A mostly helical face of FAD assembly factor SdhE, mixing aromatic and aliphatic side chains with charged ones, is the surface this nanobody covers. All structures and binding outcomes here are computed, and none has been tested experimentally.

Target: MIVETSEARLKRMRMRSWRRGTKEMDLILGPWADEMLASLDEATLTLYDALLEENDQDLYLWVSGALPCPEVYAELLTTIAHFARSRHLNVRA

Starting nanobody: QLQLVESGGGLVQAGGSMRLSCAASRNVRDFTMGWHRQAPGKQRELVAKIFGKITGYADSVKGRFTISRDNTKNTVYLQMNSLKVEDTAVYYCAARDSDIYQTYWGQGTQVTVSS

The two are predicted to dock like this:
Amino acid sequence: MIVETSEARLKRMRMRSWRRGTKEMDLILGPWADEMLASLDEATLTLYDALLEENDQDLYLWVSGALPCPEVYAELLTTIAHFARSRHLNVRA
Amino acid sequence: QLQLVESGGGLVQAGGSMRLSCAASRNVRDFTMGWHRQAPGKQRELVAKIFGKITGYADSVKGRFTISRDNTKNTVYLQMNSLKVEDTAVYYCAARDSDIYQTYWGQGTQVTVSS
Repeated sequence: MIVETSEARLKRMRMRSWRRGTKEMDLILGPWADEMLASLDEATLTLYDALLEENDQDLYLWVSGALPCPEVYAELLTTIAHFARSRHLNVRA
Repeated sequence: QLQLVESGGGLVQAGGSMRLSCAASRNVRDFTMGWHRQAPGKQRELVAKIFGKITGYADSVKGRFTISRDNTKNTVYLQMNSLKVEDTAVYYCAARDSDIYQTYWGQGTQVTVSS
């Protein structure tokens, strides 16, 4: 059965963004999903869905800049990291 | 303090095109920028948003409207094509700073689509 409604897909992706294996990854992906997920175009949504299947260790290393990410994710992860920094950097003030 | 000034609104015939501009008083690179609209008697609704290079749209405008930004001018645009009477509304520019949970709004620009 290949039927997944658009609503069910977004709900699954939002849940997977917030339900990671670490608090750090929750706070990186969760707020991004809350802000942008419902409004993304199909190509970006499909790419983010693929990103959600990557393991948390790889994601964290890519988002932090400790390792280069796969080129296909570069623009998306750069944007997600920027979003996370804009939230975290302003908290220290 | 951030101030947003919309321009470009007016009267247009159905099927026509129009571009709205939103000038920010300072650098908005770290903000989620967006356009909302409010028709008479209705709630304000999201039209489009952009953070970095990633954009998103309301279903009612996908394929017809395009949001973009010019970081050198601190300006955000909304290109509106194939306009419908239902697009008639006051359009507001918004800048959201999710870190302090504050949204800055422009004063709005009227878009009227005549049949």

Numbering runs sequentially along each chain, without an antibody scheme. Of the nanobody's three binding loops, CDR1 starts out against target Glu35, His82 and Ser86; CDR2 spans a patch including target Trp32, Ser39 and Thr79; and CDR3 reaches target Glu35, Phe83 and Arg87. Each candidate makes swaps in the incumbent, the best nanobody so far.

## Candidate 1: position 99

Problem: Would p.Asp99Ser bind better or worse than the starting design?

Solution: Better, by prediction, so it becomes the incumbent. Both residues rest against target Arg87 from CDR3. The aspartate forms no salt bridge there, so serine may keep the contact without the cost of partly burying a charge.

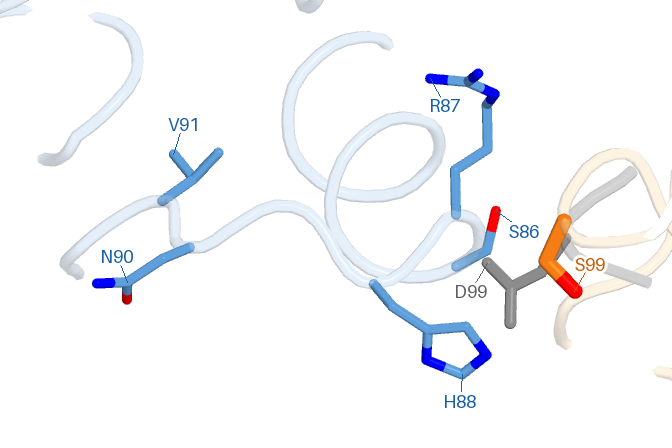
The p.Asp99Ser swap (old side chain gray, new orange) beside target Ser86, Arg87 and His88 (blue). Throughout, dashed lines are the polar contacts of just the one model drawn; the text follows the consensus of the predictions, so the two can differ.

## Candidate 2: position 99

Problem: Is p.Ser99Thr worth adopting?

Solution: No, predicted binding declines sharply. Serine lies against target Arg87, but the threonine variant has no reliable pose. Its extra methyl group might crowd the site, though no contacts confirm this.

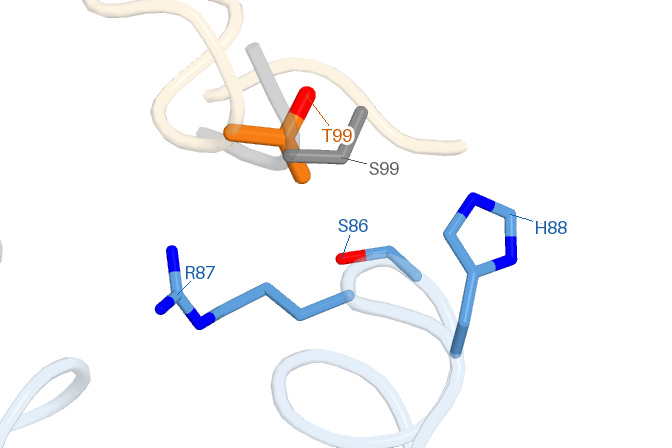
The p.Ser99Thr swap near target Ser86, Arg87 and His88.

## Candidate 3: positions 32 and 57

Problem: Would you keep p.Thr32Lys + p.Tyr57Asn or drop it?

Solution: Drop it; modelled binding suffers badly. In the incumbent, Thr32 hydrogen-bonds to target Glu35, and Tyr57 pairs backbone to backbone with target Ser39. The variant cannot be placed with confidence, and neither swap can be blamed alone.

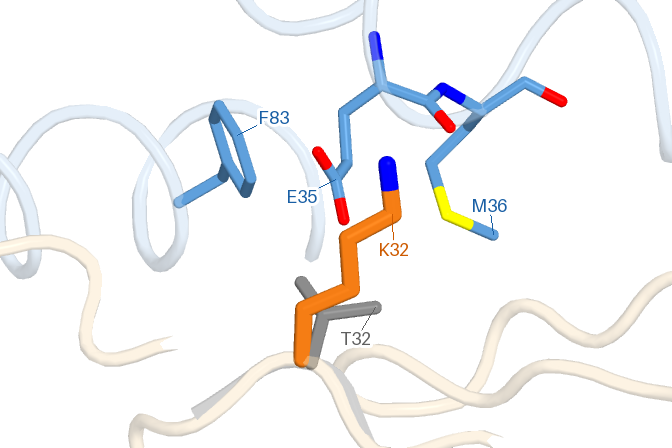
The p.Thr32Lys swap, laid onto the incumbent's pose, with target Glu35, Met36 and Phe83.

## Candidate 4: position 29

Problem: Might p.Arg29Ile bind more poorly?

Solution: No; it is expected to bind better and is carried forward. Either CDR1 residue only grazes target His82, and binder Lys49 loses its salt bridge to target Glu35. The contacts do not explain the gain.

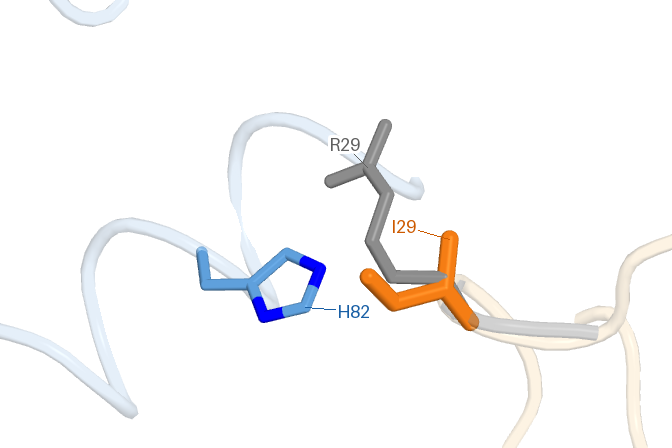
The p.Arg29Ile swap beside target His82.

## Candidate 5: positions 55 and 98

Problem: Is there any binding benefit from p.Thr55Ala + p.Ser98His?

Solution: Yes, a predicted benefit, and both swaps stay. Position 55 remains at the interface's edge. His98 keeps serine's contacts with target Phe83 and Arg87 and also reaches Glu35. Binder Phe51 and Ser99 now engage target Ser86, the latter by a backbone hydrogen bond, while some packing elsewhere lapses. The histidine ring may fill space better, but its contribution is not isolated.

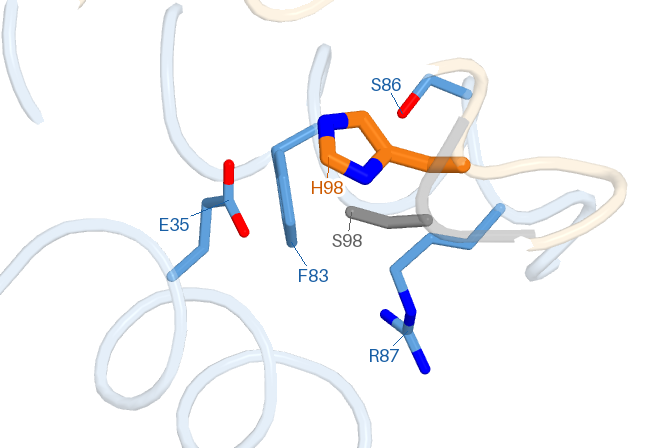
The p.Ser98His swap among target Glu35, Phe83, Ser86 and Arg87.

## Candidate 6: position 98

Problem: Would p.His98Trp bind better or worse than the incumbent?

Solution: Neither; the prediction is about the same, so His98 stays. The larger ring adds target Ser86, and binder Lys49 regains its salt bridge. However, binder Thr32 and Arg96 lose their bonds to target Glu35, so gains and losses may cancel.

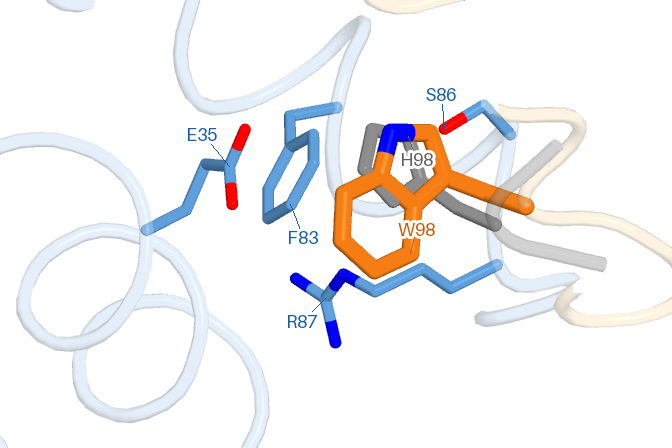
The p.His98Trp swap among target Glu35, Phe83, Ser86 and Arg87.

## Candidate 7: positions 29 and 56

Problem: Would p.Ile29Tyr + p.Gly56Leu be worth keeping?

Solution: No, computed binding falls steeply. Tyr29 settles against target His82 and Leu56 against target Ser39, but CDR2 loses contact with target Glu75 and Leu76. Replacing a flexible glycine may distort that loop, although the tyrosine could also be responsible.

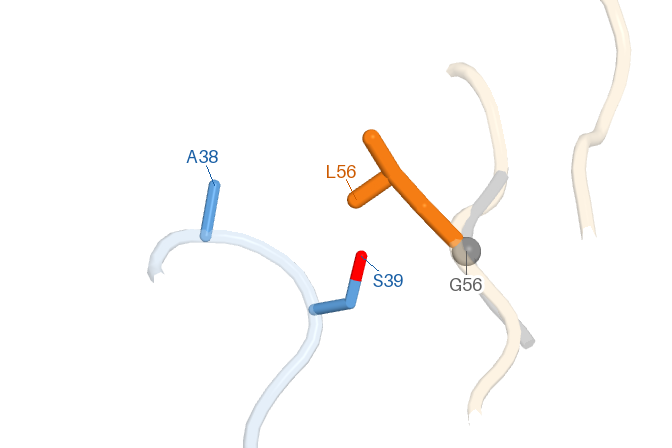
The p.Gly56Leu swap near target Ala38 and Ser39, with the old binder laid onto the new pose.

## Candidate 8: positions 32 and 54

Problem: Should p.Thr32Arg + p.Ile54Val be kept or dropped?

Solution: Dropped; predicted binding is far weaker. Arg32 forms a salt bridge to target Glu35, as does binder Lys49, while binder Arg96 loses its own. The shorter Val54 still meets target Trp32 and Thr79 but misses Leu76. Crowded positive charges, thinner hydrophobic packing or both could explain the loss.

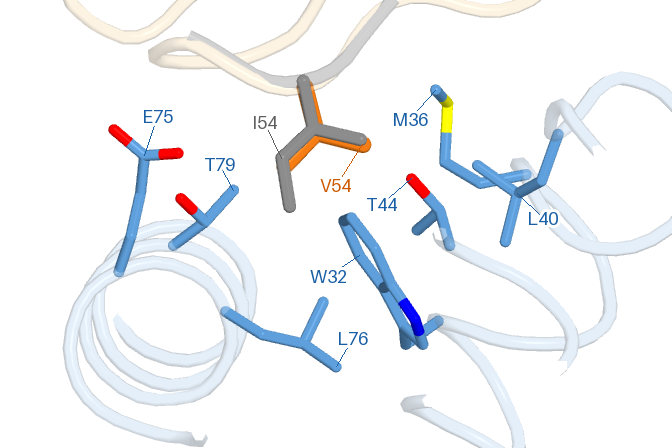
The p.Ile54Val swap facing target Trp32, Leu76 and Thr79.

## Candidate 9: positions 49 and 57

Problem: Might p.Lys49Asn + p.Tyr57Ser weaken binding?

Solution: No; similar binding is expected, and the incumbent stands. Like lysine, Asn49 bonds to the backbone of target Glu35 and touches Met36; it also hydrogen-bonds to target Ser39. Ser57 preserves the backbone pairing with that serine, which plausibly needs no aromatic ring.

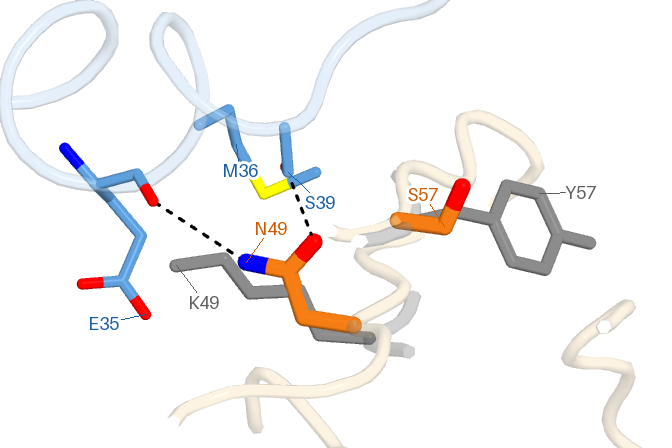
The p.Lys49Asn + p.Tyr57Ser swaps beside target Glu35, Met36 and Ser39.

## Candidate 10: position 49

Problem: Does p.Lys49Trp bring any benefit?

Solution: None; it is a major predicted liability. The slender lysine fits against target Glu35 and Met36, whereas the tryptophan variant yields no trustworthy pose. A rigid double ring may simply be too bulky here.

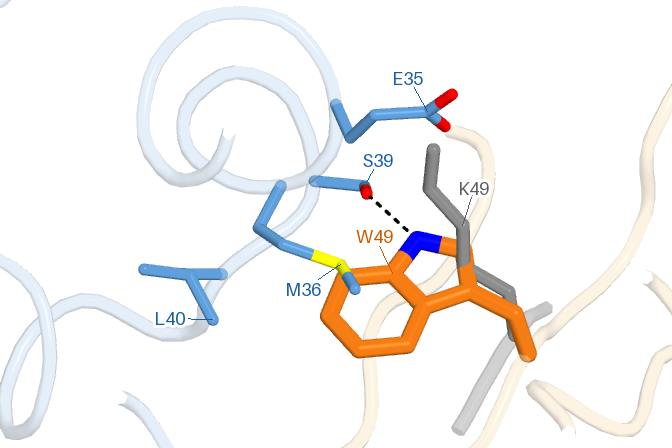
The p.Lys49Trp swap near target Glu35, Met36, Ser39 and Leu40.

## Candidate 11: positions 51 and 96

Problem: Would p.Phe51Leu + p.Arg96Lys bind better or worse?

Solution: Far worse, as modelled. Phe51 spreads across target Thr79, His82, Phe83 and Ser86; leucine keeps only Phe83 and picks up Met36. Binder Ser99 also loses its backbone bond. Lys96 preserves the salt bridge to target Glu35, so the missing ring is the likelier, though unproven, cause.

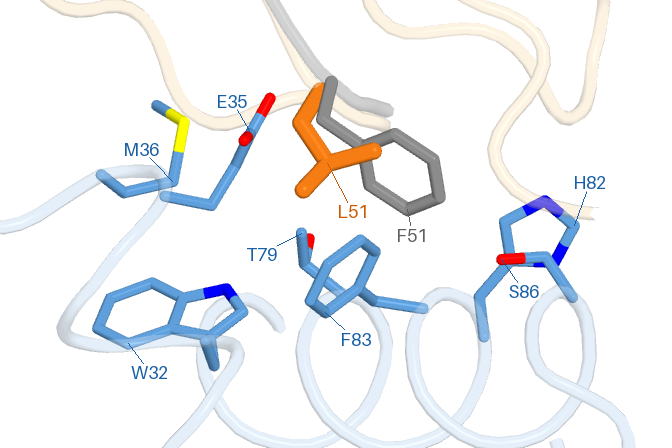
The p.Phe51Leu swap among target Met36, Thr79, His82, Phe83 and Ser86.

## Candidate 12: position 51

Problem: Is p.Phe51Asn worth adopting?

Solution: No, expected binding drops greatly. Asparagine hydrogen-bonds to target Trp32 and touches Met36 but abandons all the ring's partners, and binder Thr32 and Ser99 lose hydrogen bonds. This lone swap suggests that a small polar group cannot replace broad aromatic packing.

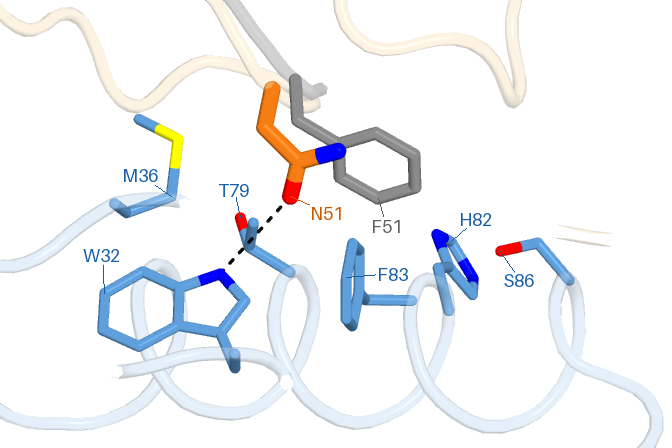
The p.Phe51Asn swap among target Trp32, Met36, His82 and Phe83.

## Candidate 13: position 53

Problem: Would you keep p.Lys53Asn or drop it?

Solution: Either way; predicted binding hardly shifts, and Lys53 remains. Lysine leans on target Glu75 without a salt bridge, while asparagine merely brushes it. That contact apparently contributes little.

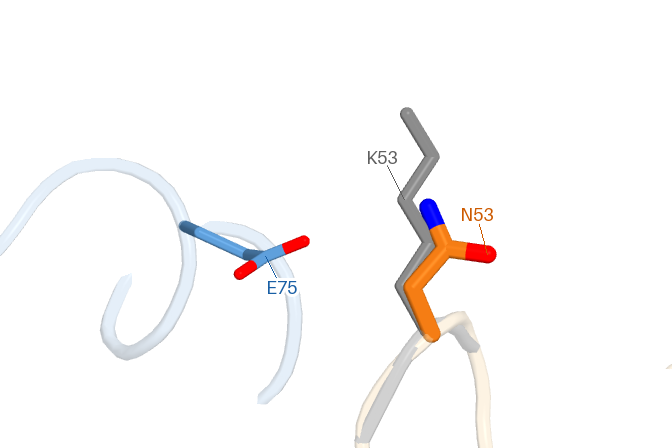
The p.Lys53Asn swap beside target Glu75.

## Candidate 14: positions 96 and 101

Problem: Might p.Arg96Lys + p.Tyr101Glu bind more poorly?

Solution: No; better binding is predicted, making this the incumbent. Lys96 keeps the salt bridge to target Glu35, and binder Lys49 regains its own, though binder Thr32 loses its hydrogen bond. Tyr101 has no steady partner, whereas Glu101 just reaches target Arg87. Charge matching may improve, but neither swap earns sole credit.

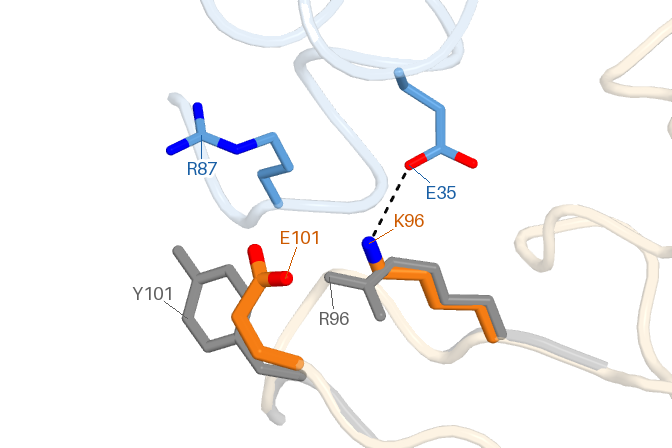
The p.Arg96Lys + p.Tyr101Glu swaps with target Glu35 and Arg87.

## Candidate 15: positions 51 and 54

Problem: Is anything gained from p.Phe51His + p.Ile54Tyr?

Solution: Nothing; the pair is a severe computed liability. The incumbent's Phe51 and Ile54 cover the hydrophobic patch around target Trp32, Leu76 and Phe83, and the variant finds no dependable pose. Added polarity at 51 or bulk at 54 could spoil the fit.

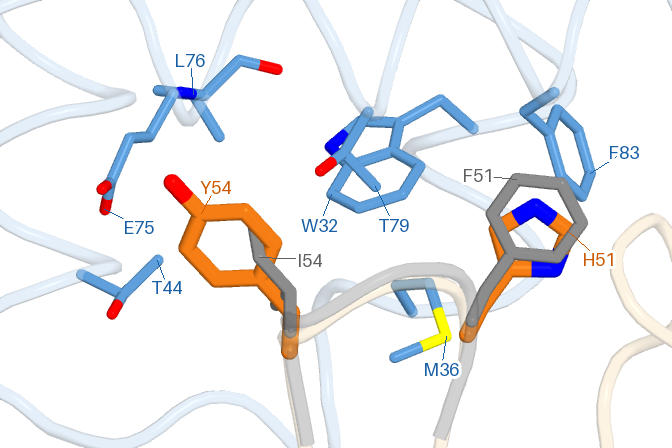
The p.Phe51His + p.Ile54Tyr swaps near target Trp32, Leu76, Thr79 and Phe83.

## Candidate 16: position 28

Problem: Would p.Val28Thr bind better or worse?

Solution: Neither; modelled binding is about the same, and Val28 stays. Neither of these similarly shaped residues makes lasting contact with the target, which probably explains the tolerance.

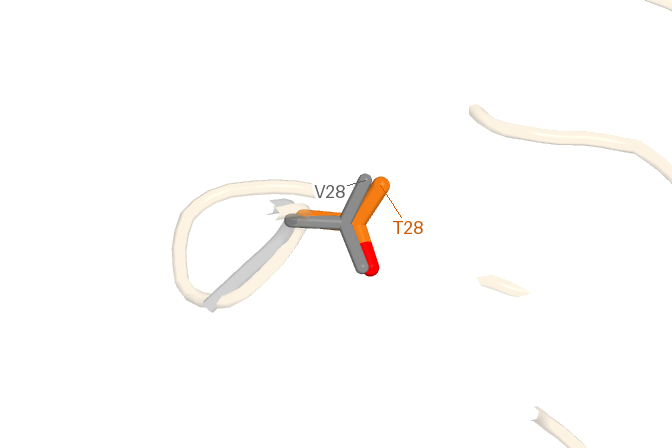
The p.Val28Thr swap, with no target residue close enough to draw.

## What SdhE wants from a binder

The best design carries p.Arg29Ile + p.Thr55Ala + p.Arg96Lys + p.Ser98His + p.Asp99Ser + p.Tyr101Glu. Its interface is confidently modelled, and it is predicted to bind far better than the start.

Final nanobody: QLQLVESGGGLVQAGGSMRLSCAASRNVIDFTMGWHRQAPGKQRELVAKIFGKIAGYADSVKGRFTISRDNTKNTVYLQMNSLKVEDTAVYYCAAKDHSIEQTYWGQGTQVTVSS

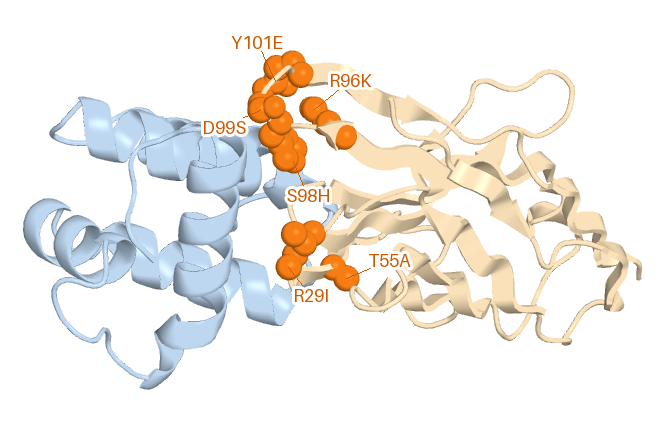
The final complex, with the target pale blue, the binder pale orange and side chains changed from the start as orange spheres.

The predictions favor a hydrophobic center in CDR2: phenylalanine at 51 against target Thr79, His82, Phe83 and Ser86, and isoleucine at 54 against target Trp32, Leu76 and Thr79. Alongside, lysines at 49 and 96 pair with target Glu35, although asparagine at 49 is tolerated together with serine at 57, a position that bonds through its backbone.

In CDR3, they favor histidine or tryptophan at 98 and a small serine at 99, which ends up bonding to target Ser86 and His88. In CDR1, isoleucine is preferred to arginine at 29, and its backbone joins binder Asp30 in bonding to target His82.

Positions 28 and 53 appear forgiving. The predictions argue against tryptophan at 49, threonine at 99, and changes that strip CDR2 of its hydrophobic packing, even when a new hydrogen bond or salt bridge comes in exchange.